How does a small protein grip an exposed β-strand edge? The backbone there offers hydrogen bonds, but water already satisfies them, and the surrounding mix of greasy, aromatic and charged side chains must also be accommodated. This was the problem posed by a DUF4262 domain-containing protein from Kribbella.

The target sequence was: MCGMCGGEKIAESWRRICDGILSVGWALVTIPDDGPRNPSFAYTMGLSELGHPEFIVFGRSDLEAHAAVAPLAHAVLRGEFFDEGDDLTRLYPAAASPPQLLRFPDSTTHLLWANDMYRGADDAPIRALHVVWASDLGEMRQLTSCAD

The starting design, a 65-residue minibinder, was: MDKDEKLMIVTIEDKGDKYSARIEYDNVEIEVDVSKKDLKEFMKFLFKMRKEYGVDSIIFSFKKN

The predicted pose of the binder on its target:
Amino acid sequence: MCGMCGGEKIAESWRRICDGILSVGWALVTIPDDGPRNPSFAYTMGLSELGHPEFIVFGRSDLEAHAAVAPLAHAVLRGEFFDEGDDLTRLYPAAASPPQLLRFPDSTTHLLWANDMYRGADDAPIRALHVVWASDLGEMRQLTSCAD
Amino acid sequence: MDKDEKLMIVTIEDKGDKYSARIEYDNVEIEVDVSKKDLKEFMKFLFKMRKEYGVDSIIFSFKKN
């Protein structure tokens, strides 16, 4: 059983990729804030199995972070690939401004569990993309009651 | 193809000498103690086996004491 499941045939490799697109899930790790200089953040795990960077977001509750990154995670699970600067309008049609993707350089200090899971010995750190909304950049929210 | 995503929430609290993990999905809630050395494999097990539970995604939520 296990030997056959681990067999390396071209047809089986393609089947695993197709099953991965349909059946591979994703996880979110949320880390609480640690003082005013260390805001809370959340990052995905599982996208590295598909050769894709993980996503990281800051300053959100668990459910908010999950909902915020889910469109991206689902798109990656469907086989799409994203990089810094890609246009995300189609994934966030209800947003006044879609989020931006920026390369996140501090994977080893933030994505601890993703690196533990996917980074082999002597490998470079797991790649990550920071998902940034206009509100994260200090811009006033267009819908706040104080701004109206 | 979008149906309601089945989400498992695993709340992990550092108790000092061990972690306490509360696992919630559907109408099920399980709380277990996990040693500091076993936490990595615990998270890996839940994530790897999520399909067998019928779970689409997991939140591993780390909390302050």

Every verdict on binding came from a prediction, and the structures too were computed rather than measured.

At the start, the binder's fourth strand paired with the target strand at Leu28 and Thr30, laying binder Phe60 and Phe62 against nonpolar side chains. The binder's helix ran alongside, touching target Trp113, Met117 and the stretch around Gly25. A script chose the mutations, making each mutant from the running best.

## Mutant 1: L7H, K44L, D56F, S57A

Together, L7H, K44L, D56F and S57A ranked worse than the start. The new Phe56 reached target Trp26, His74 and Leu77, and binder Leu44 still lay against target Met117. The hydrogen bond to target His66 passed from binder Ser57 to His7. The added contacts did not explain the decline, and the start remained the running best.

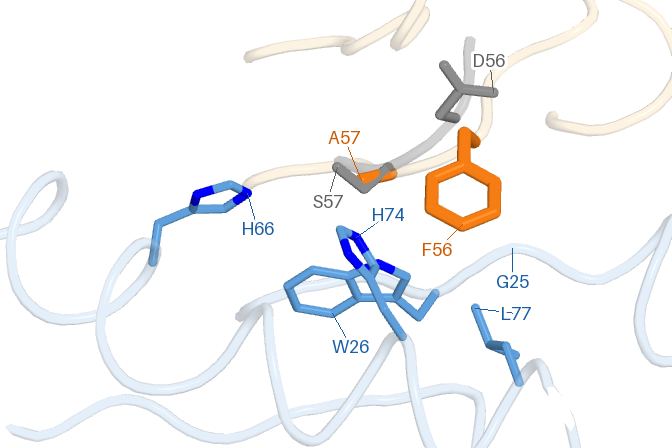
D56F and S57A near target Trp26, His66, His74 and Leu77, with old side chains gray, new ones orange and target residues blue. Each close-up shows one of several predicted models, with close polar atoms joined by dashes; a bond that most other predictions lack is treated as absent in the text.

## Mutant 2: D56E

D56E alone lowered predicted affinity. This binder loop residue kept its charge and grew by a methylene group. Aspartate had only grazed target Trp26, and glutamate only grazed Gly25 and Trp26, so the contacts offered no clear reason.

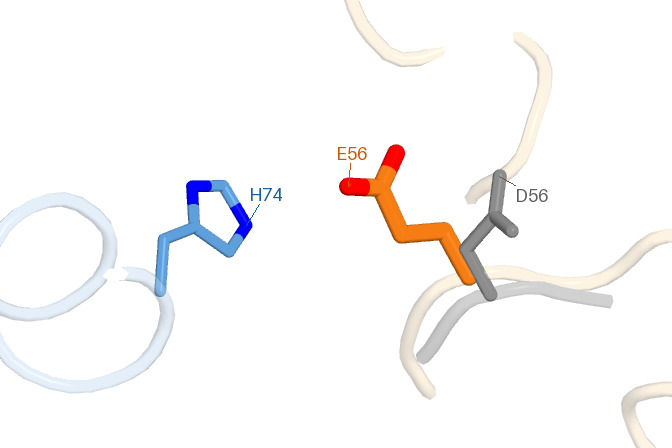
D56E, shown with target His74.

## Mutant 3: L7V, F47V, F60Y, S61G

The combination of L7V, F47V, F60Y and S61G was predicted to be very harmful. The binder shifted, and its positions 7, 47 and 61 lost steady contact with the target. Binder Tyr60 kept a backbone hydrogen bond to target Leu28 but lost the packing against Val29 and its neighbors. Smaller side chains and a hydroxyl in a greasy site could each have contributed.

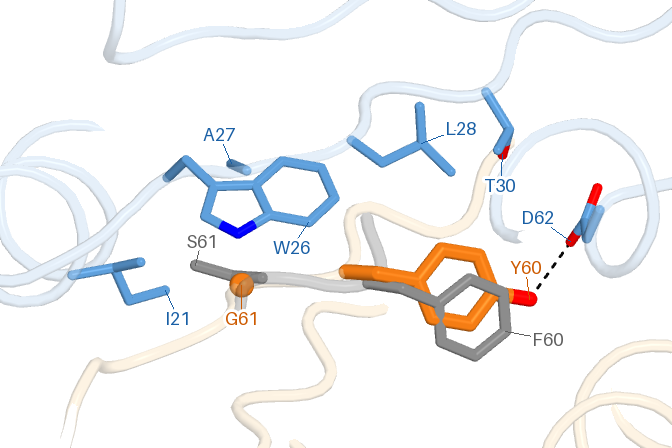
F60Y and S61G near target Ala27, Leu28, Thr30 and Asp62, with the old binder laid onto the new pose.

## Mutant 4: F62L

With F62L, the design ranked far worse. Binder Phe62 had rested against target Val29, Ile31 and Trp113, whereas the leucine mutant could not be placed reliably. Leucine is also hydrophobic, which suggested that the ring's size or flat shape mattered.

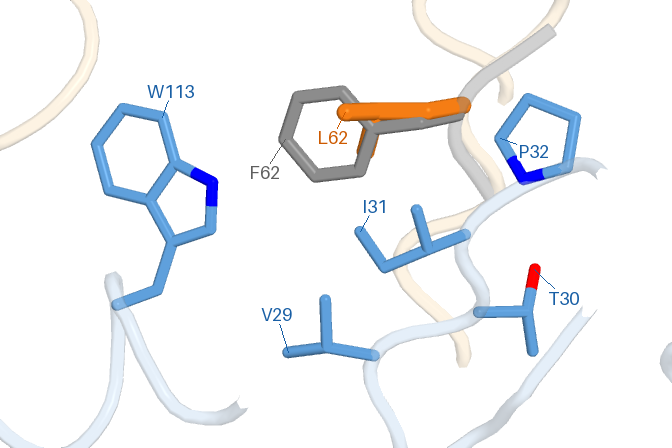
F62L, laid onto the earlier pose, beside target Val29, Ile31 and Trp113.

## Mutant 5: L7I, D56E

Predicted affinity fell sharply with L7I and D56E. Binder Leu7 had touched target His66, and no dependable complex emerged for the mutant. Because D56E alone had cost less, the β-branched isoleucine probably added to the damage, although how was unclear.

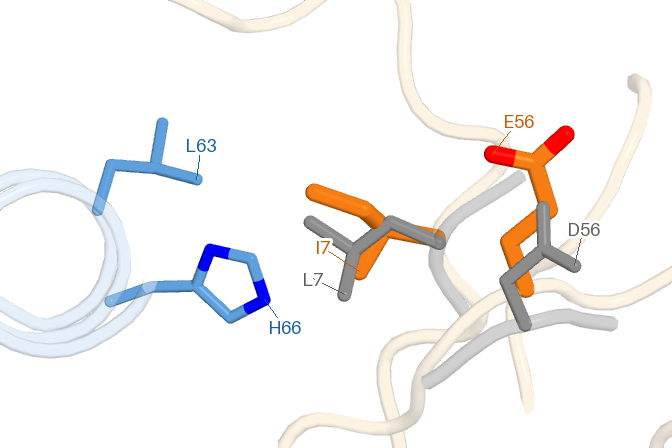
L7I and D56E, shown with target Leu63 and His66.

## Mutant 6: F60A

F60A ranked far worse than the running best. The ring of binder Phe60 had covered target Ala27, Val29 and Met45 while its backbone paired with Leu28 and Thr30. Alanine has the same backbone groups, yet the binder's position became uncertain. The strand pairing apparently needed side-chain burial to support it.

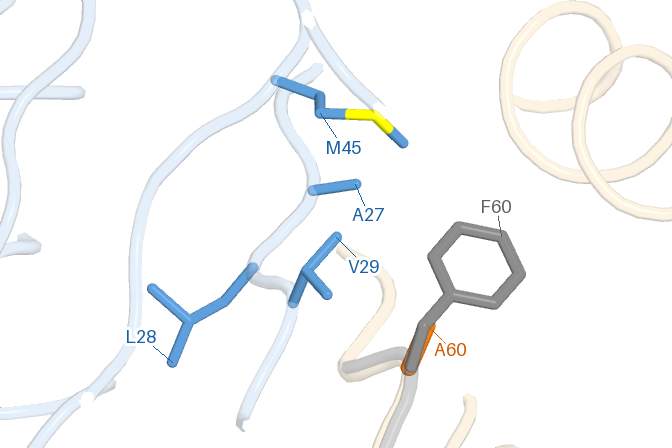
F60A, laid onto the earlier pose, beside target Ala27, Val29 and Met45.

## Mutant 7: M43F, F47W

Pairing M43F with F47W was predicted to be strongly harmful. On the binder's helix, Met43 had touched target Trp113, and Phe47 had nestled against target Gly25, Ala27 and Gly46. With both enlarged, no trustworthy arrangement was found. Crowding was plausible, but neither mutation could be singled out.

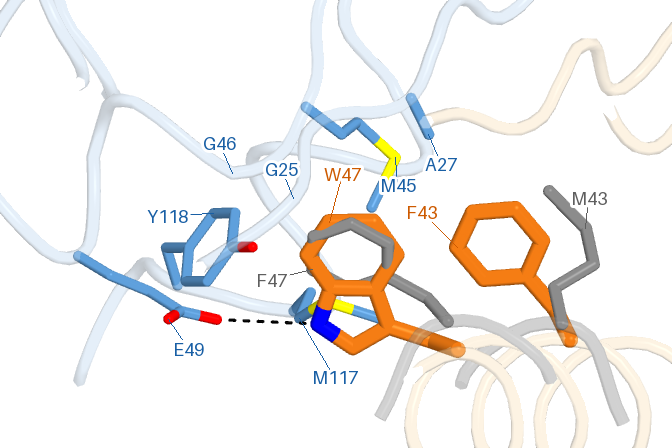
F47W and M43F among target Gly25, Ala27, Met45 and Met117.

## Mutant 8: F47L, K51A, F60H, K63L

The mutant carrying F47L, K51A, F60H and K63L had much lower predicted affinity and no reliable placement. It removed the binder's ring at 47 and made the ring at 60 polar. It also replaced the lysines that had touched target Ser23 and formed a salt bridge with target Asp62. Any of these losses might have mattered.

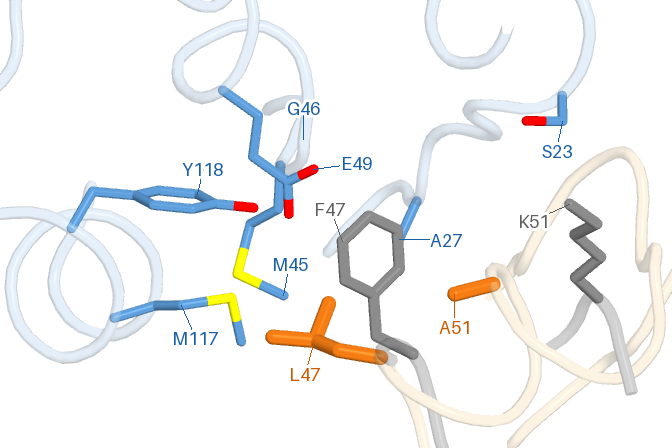
F47L and K51A, laid onto the earlier pose, near target Ser23, Ala27 and Met117.

## Mutant 9: L39M, M43K, R50A, K63R

As a set, L39M, M43K, R50A and K63R were predicted to be harmless, ranking about level with the start. In a shifted pose, binder Met39 still met target Trp113, and binder Ala50 touched target Val24 in place of Gly25. Binder Lys43 gained a salt bridge to target Asp116, while position 63 lost its bridge to target Asp62. Gains and losses may have cancelled, and the set was not kept.

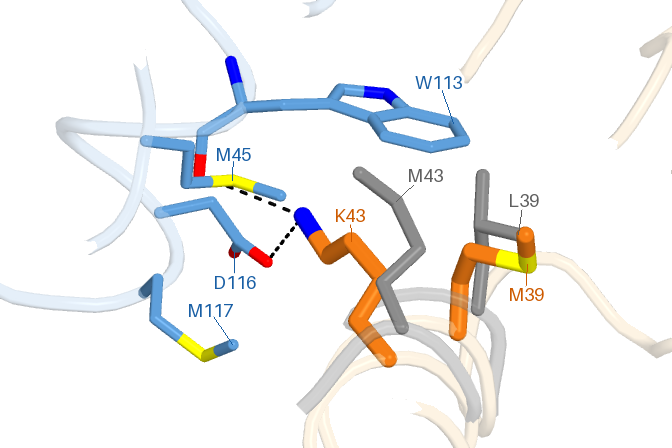
M43K and L39M near target Met45, Trp113 and Asp116, with the old binder laid onto the new pose.

## Mutant 10: F62M

F62M drove predicted affinity far lower. Binder Met62 preserved the backbone hydrogen bond to target Thr30 and still touched Ile31 and Trp113, but it packed against Thr30 in place of Val29. A flexible chain, like the branched leucine before it, seemed a poor substitute for a broad, rigid ring.

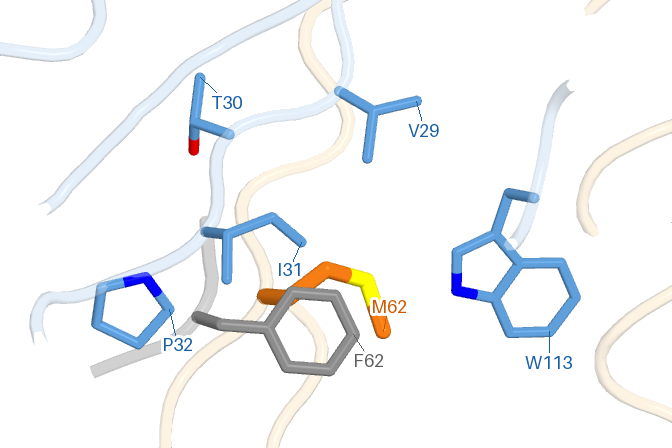
F62M beside target Val29, Thr30, Ile31 and Trp113.

## Mutant 11: F45E, R50A

F45E with R50A ranked better, and both were carried forward in the new running best. Position 45 of the binder's helix made no lasting target contact before or after, and shortening binder Arg50 removed its contact with target Gly25. The contacts therefore did not account for the gain. Both mutations made the helix more negative, but whether that mattered was unknown.

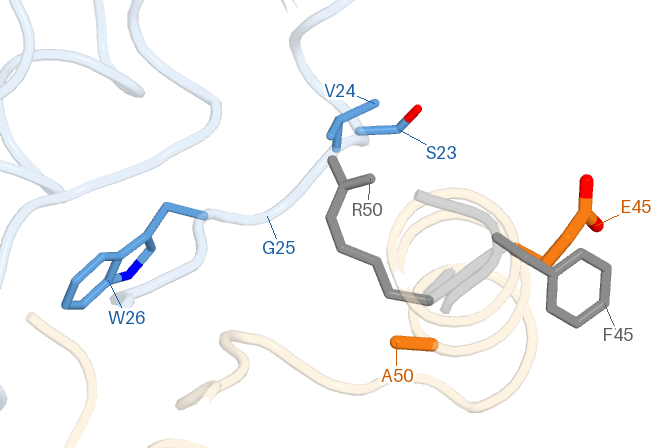
R50A and F45E, shown with target Ser23, Val24, Gly25 and Trp26.

## Mutant 12: K40V, F47V

Adding K40V and F47V was predicted to do great harm. Binder Val40 packed against target Trp113, Asp116 and Met117, but could not reproduce lysine's salt bridge and hydrogen bond to Asp116. Binder Val47 merely brushed target Ala27, where phenylalanine had reached Gly25, Trp26 and Gly46. As in mutant 3, valine looked too short for that site, though it was never tested alone.

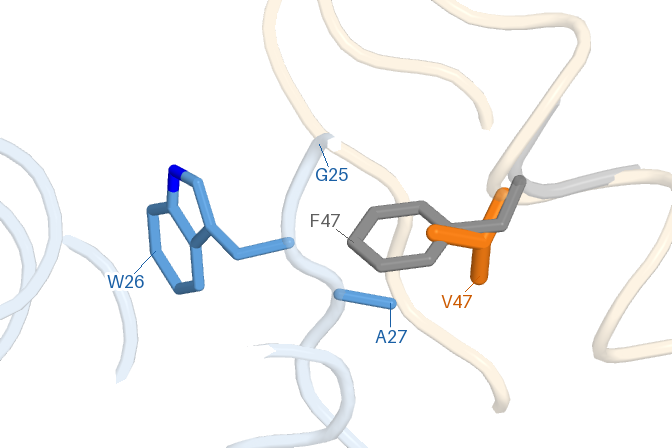
F47V near target Gly25, Trp26 and Ala27, with the old binder laid onto the new pose.

## Mutant 13: I59E

The I59E mutant ranked worse. Binder Ile59 had lain against target Asp62 and His66. Glutamate instead touched target Thr30 and brought its negative charge close to Asp62, while binder Leu7 lost contact with target His66. Repulsion and lost packing were the likely costs.

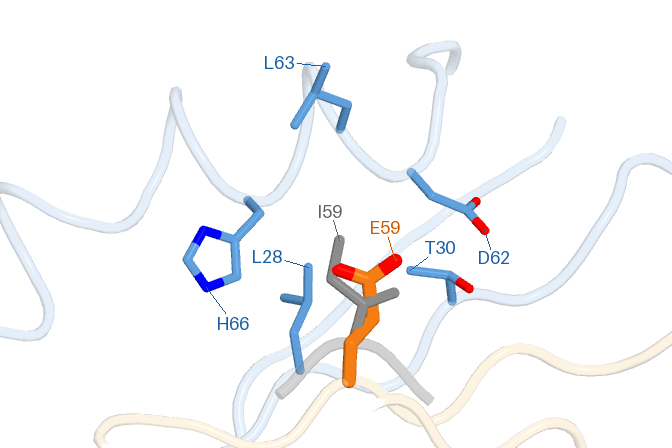
I59E among target Thr30, Asp62 and His66.

## Mutant 14: E5K, L39F, F60L, K64I

Predicted affinity was far lower after E5K, L39F, F60L and K64I, and the modelled complex was too uncertain to read. Binder Glu5 had hydrogen-bonded to target His74, and binder Lys64 had paired with target Asp33. Those side chains were replaced along with the ring at 60 and the leucine facing target Trp113, so the cause could not be isolated.

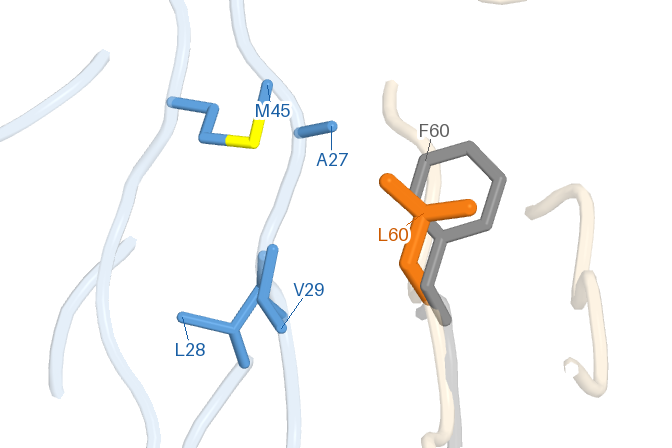
F60L beside target Ala27, Leu28, Val29 and Met45.

## Mutant 15: L39Y, F60I, F62L, K64H

L39Y, F60I, F62L and K64H were jointly predicted to be harmful. The strands stayed paired, but binder Ile60 lost target Ala27 and Met45, and binder His64 lacked the salt bridge to target Asp33. Binder Leu62 kept phenylalanine's partners, and Tyr39 gained a hydrogen bond to target Asp116. The penalty was milder than F62L alone had incurred earlier, suggesting that context affected its cost.

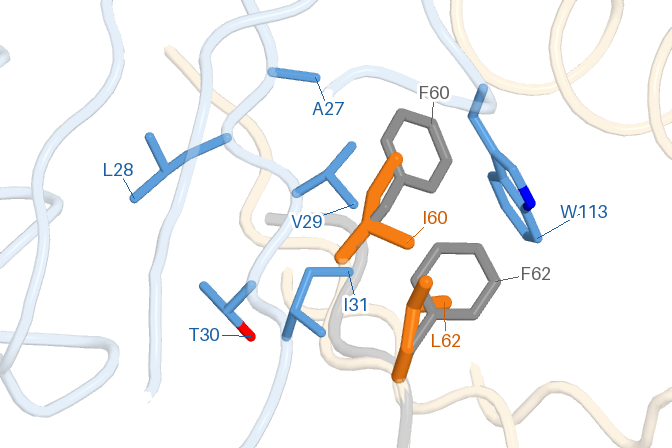
F60I and F62L near target Ala27, Val29, Ile31 and Trp113, with the old binder laid onto the new pose.

## Mutant 16: L39M

On its own, L39M raised predicted affinity and joined the running best. Leucine and methionine both leaned on target Trp113, so no new partner explained the change. The longer chain and its polarizable sulfur may have fitted the indole ring more closely. In mutant 9, the accompanying mutations could have masked such a benefit.

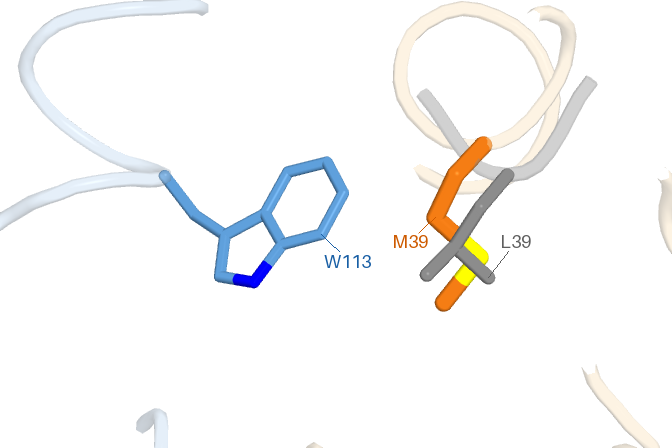
L39M beside target Trp113.

## Mutant 17: M43F, Y53E, V55K, K63R

The group M43F, Y53E, V55K and K63R was predicted to be helpful, and all were kept. Binder Phe43 touched target Met45, Trp113 and Met117, as methionine had in the running best, perhaps filling that space more fully. Binder Arg63 maintained the salt bridge to target Asp62. The binder's Glu53 stayed out of steady contact and its Lys55 only skimmed target Ser23, while binder Lys40 let go of target Asp116. No single mutation could take the credit, but the tolerance of Phe43 here cast suspicion on F47W, or the pairing, in mutant 7.

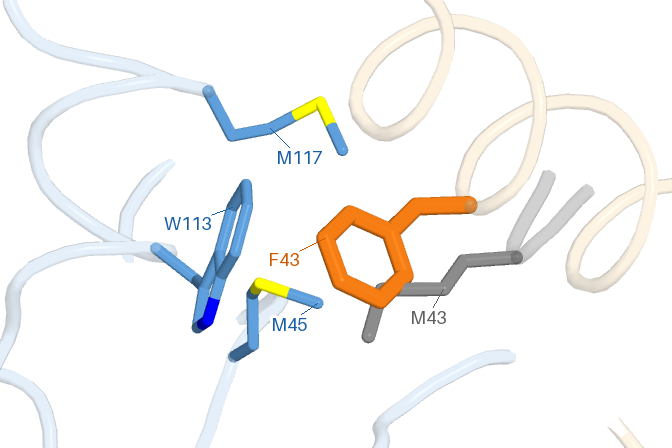
M43F among target Met45, Trp113 and Met117.

## Mutant 18: K40H, F43D

With K40H and F43D, the design ranked worse, and neither was retained. Binder His40 touched target Met117 just as lysine had. Binder Asp43 still reached target Trp113 and Met117 but lost Met45. A short carboxylate in a nonpolar patch was the likelier problem, since it is costly to strip of water and lacks the long hydrocarbon stem of the lysine tolerated there in mutant 9.

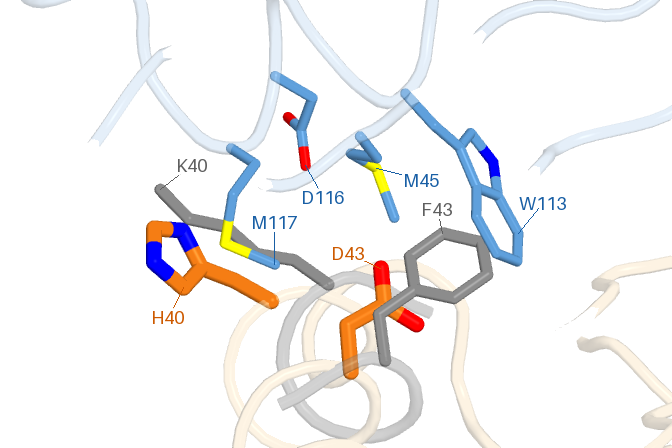
F43D and K40H near target Met45, Trp113, Asp116 and Met117.

## What the target wanted

The best design overall was mutant 17, which carried L39M, M43F, F45E, R50A, Y53E, V55K and K63R. It ranked far better than the start, and its interface was predicted with confidence.

Its sequence was: MDKDEKLMIVTIEDKGDKYSARIEYDNVEIEVDVSKKDMKEFFKELFKMAKEEGKDSIIFSFRKN

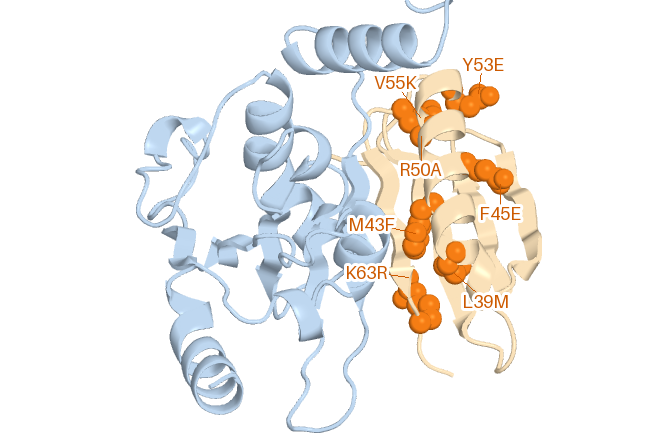
The whole final complex, with the target pale blue, the binder pale orange and side chains that differ from the start as orange spheres.

The predictions favored a binder strand, from Ile58 to Phe62, paired with the target backbone from Trp26 to Thr30 and supported by aromatic packing. Binder Phe60 covered target Ala27, Val29 and Met45, and binder Phe62 met target Val29, Ile31 and Trp113. Single mutations supported keeping both rings. Binder Phe47, against target Gly25 through Ala27, also appeared important, although it was only ever changed in combination.

Elsewhere on the binder's helix, the predictions favored methionine at 39 against target Trp113, and accommodated phenylalanine at 43 among target Met45, Trp113 and Met117. At the polar rim, the best design offered Ser61 and Arg63 to target Asp62, Lys64 to target Asp33, and Ser57 to target His66, with binder Leu7 and Ile59 packed against that same histidine.

The changes to avoid, by these predictions, were smaller or more polar residues at binder position 60, non-aromatic ones at 62, glutamate at 56 or 59, and probably aspartate at 43 or the replacement of Leu7 or Phe47. Hydrophobicity alone did not seem sufficient at this site, where the favored side chains also matched the surface in size and shape.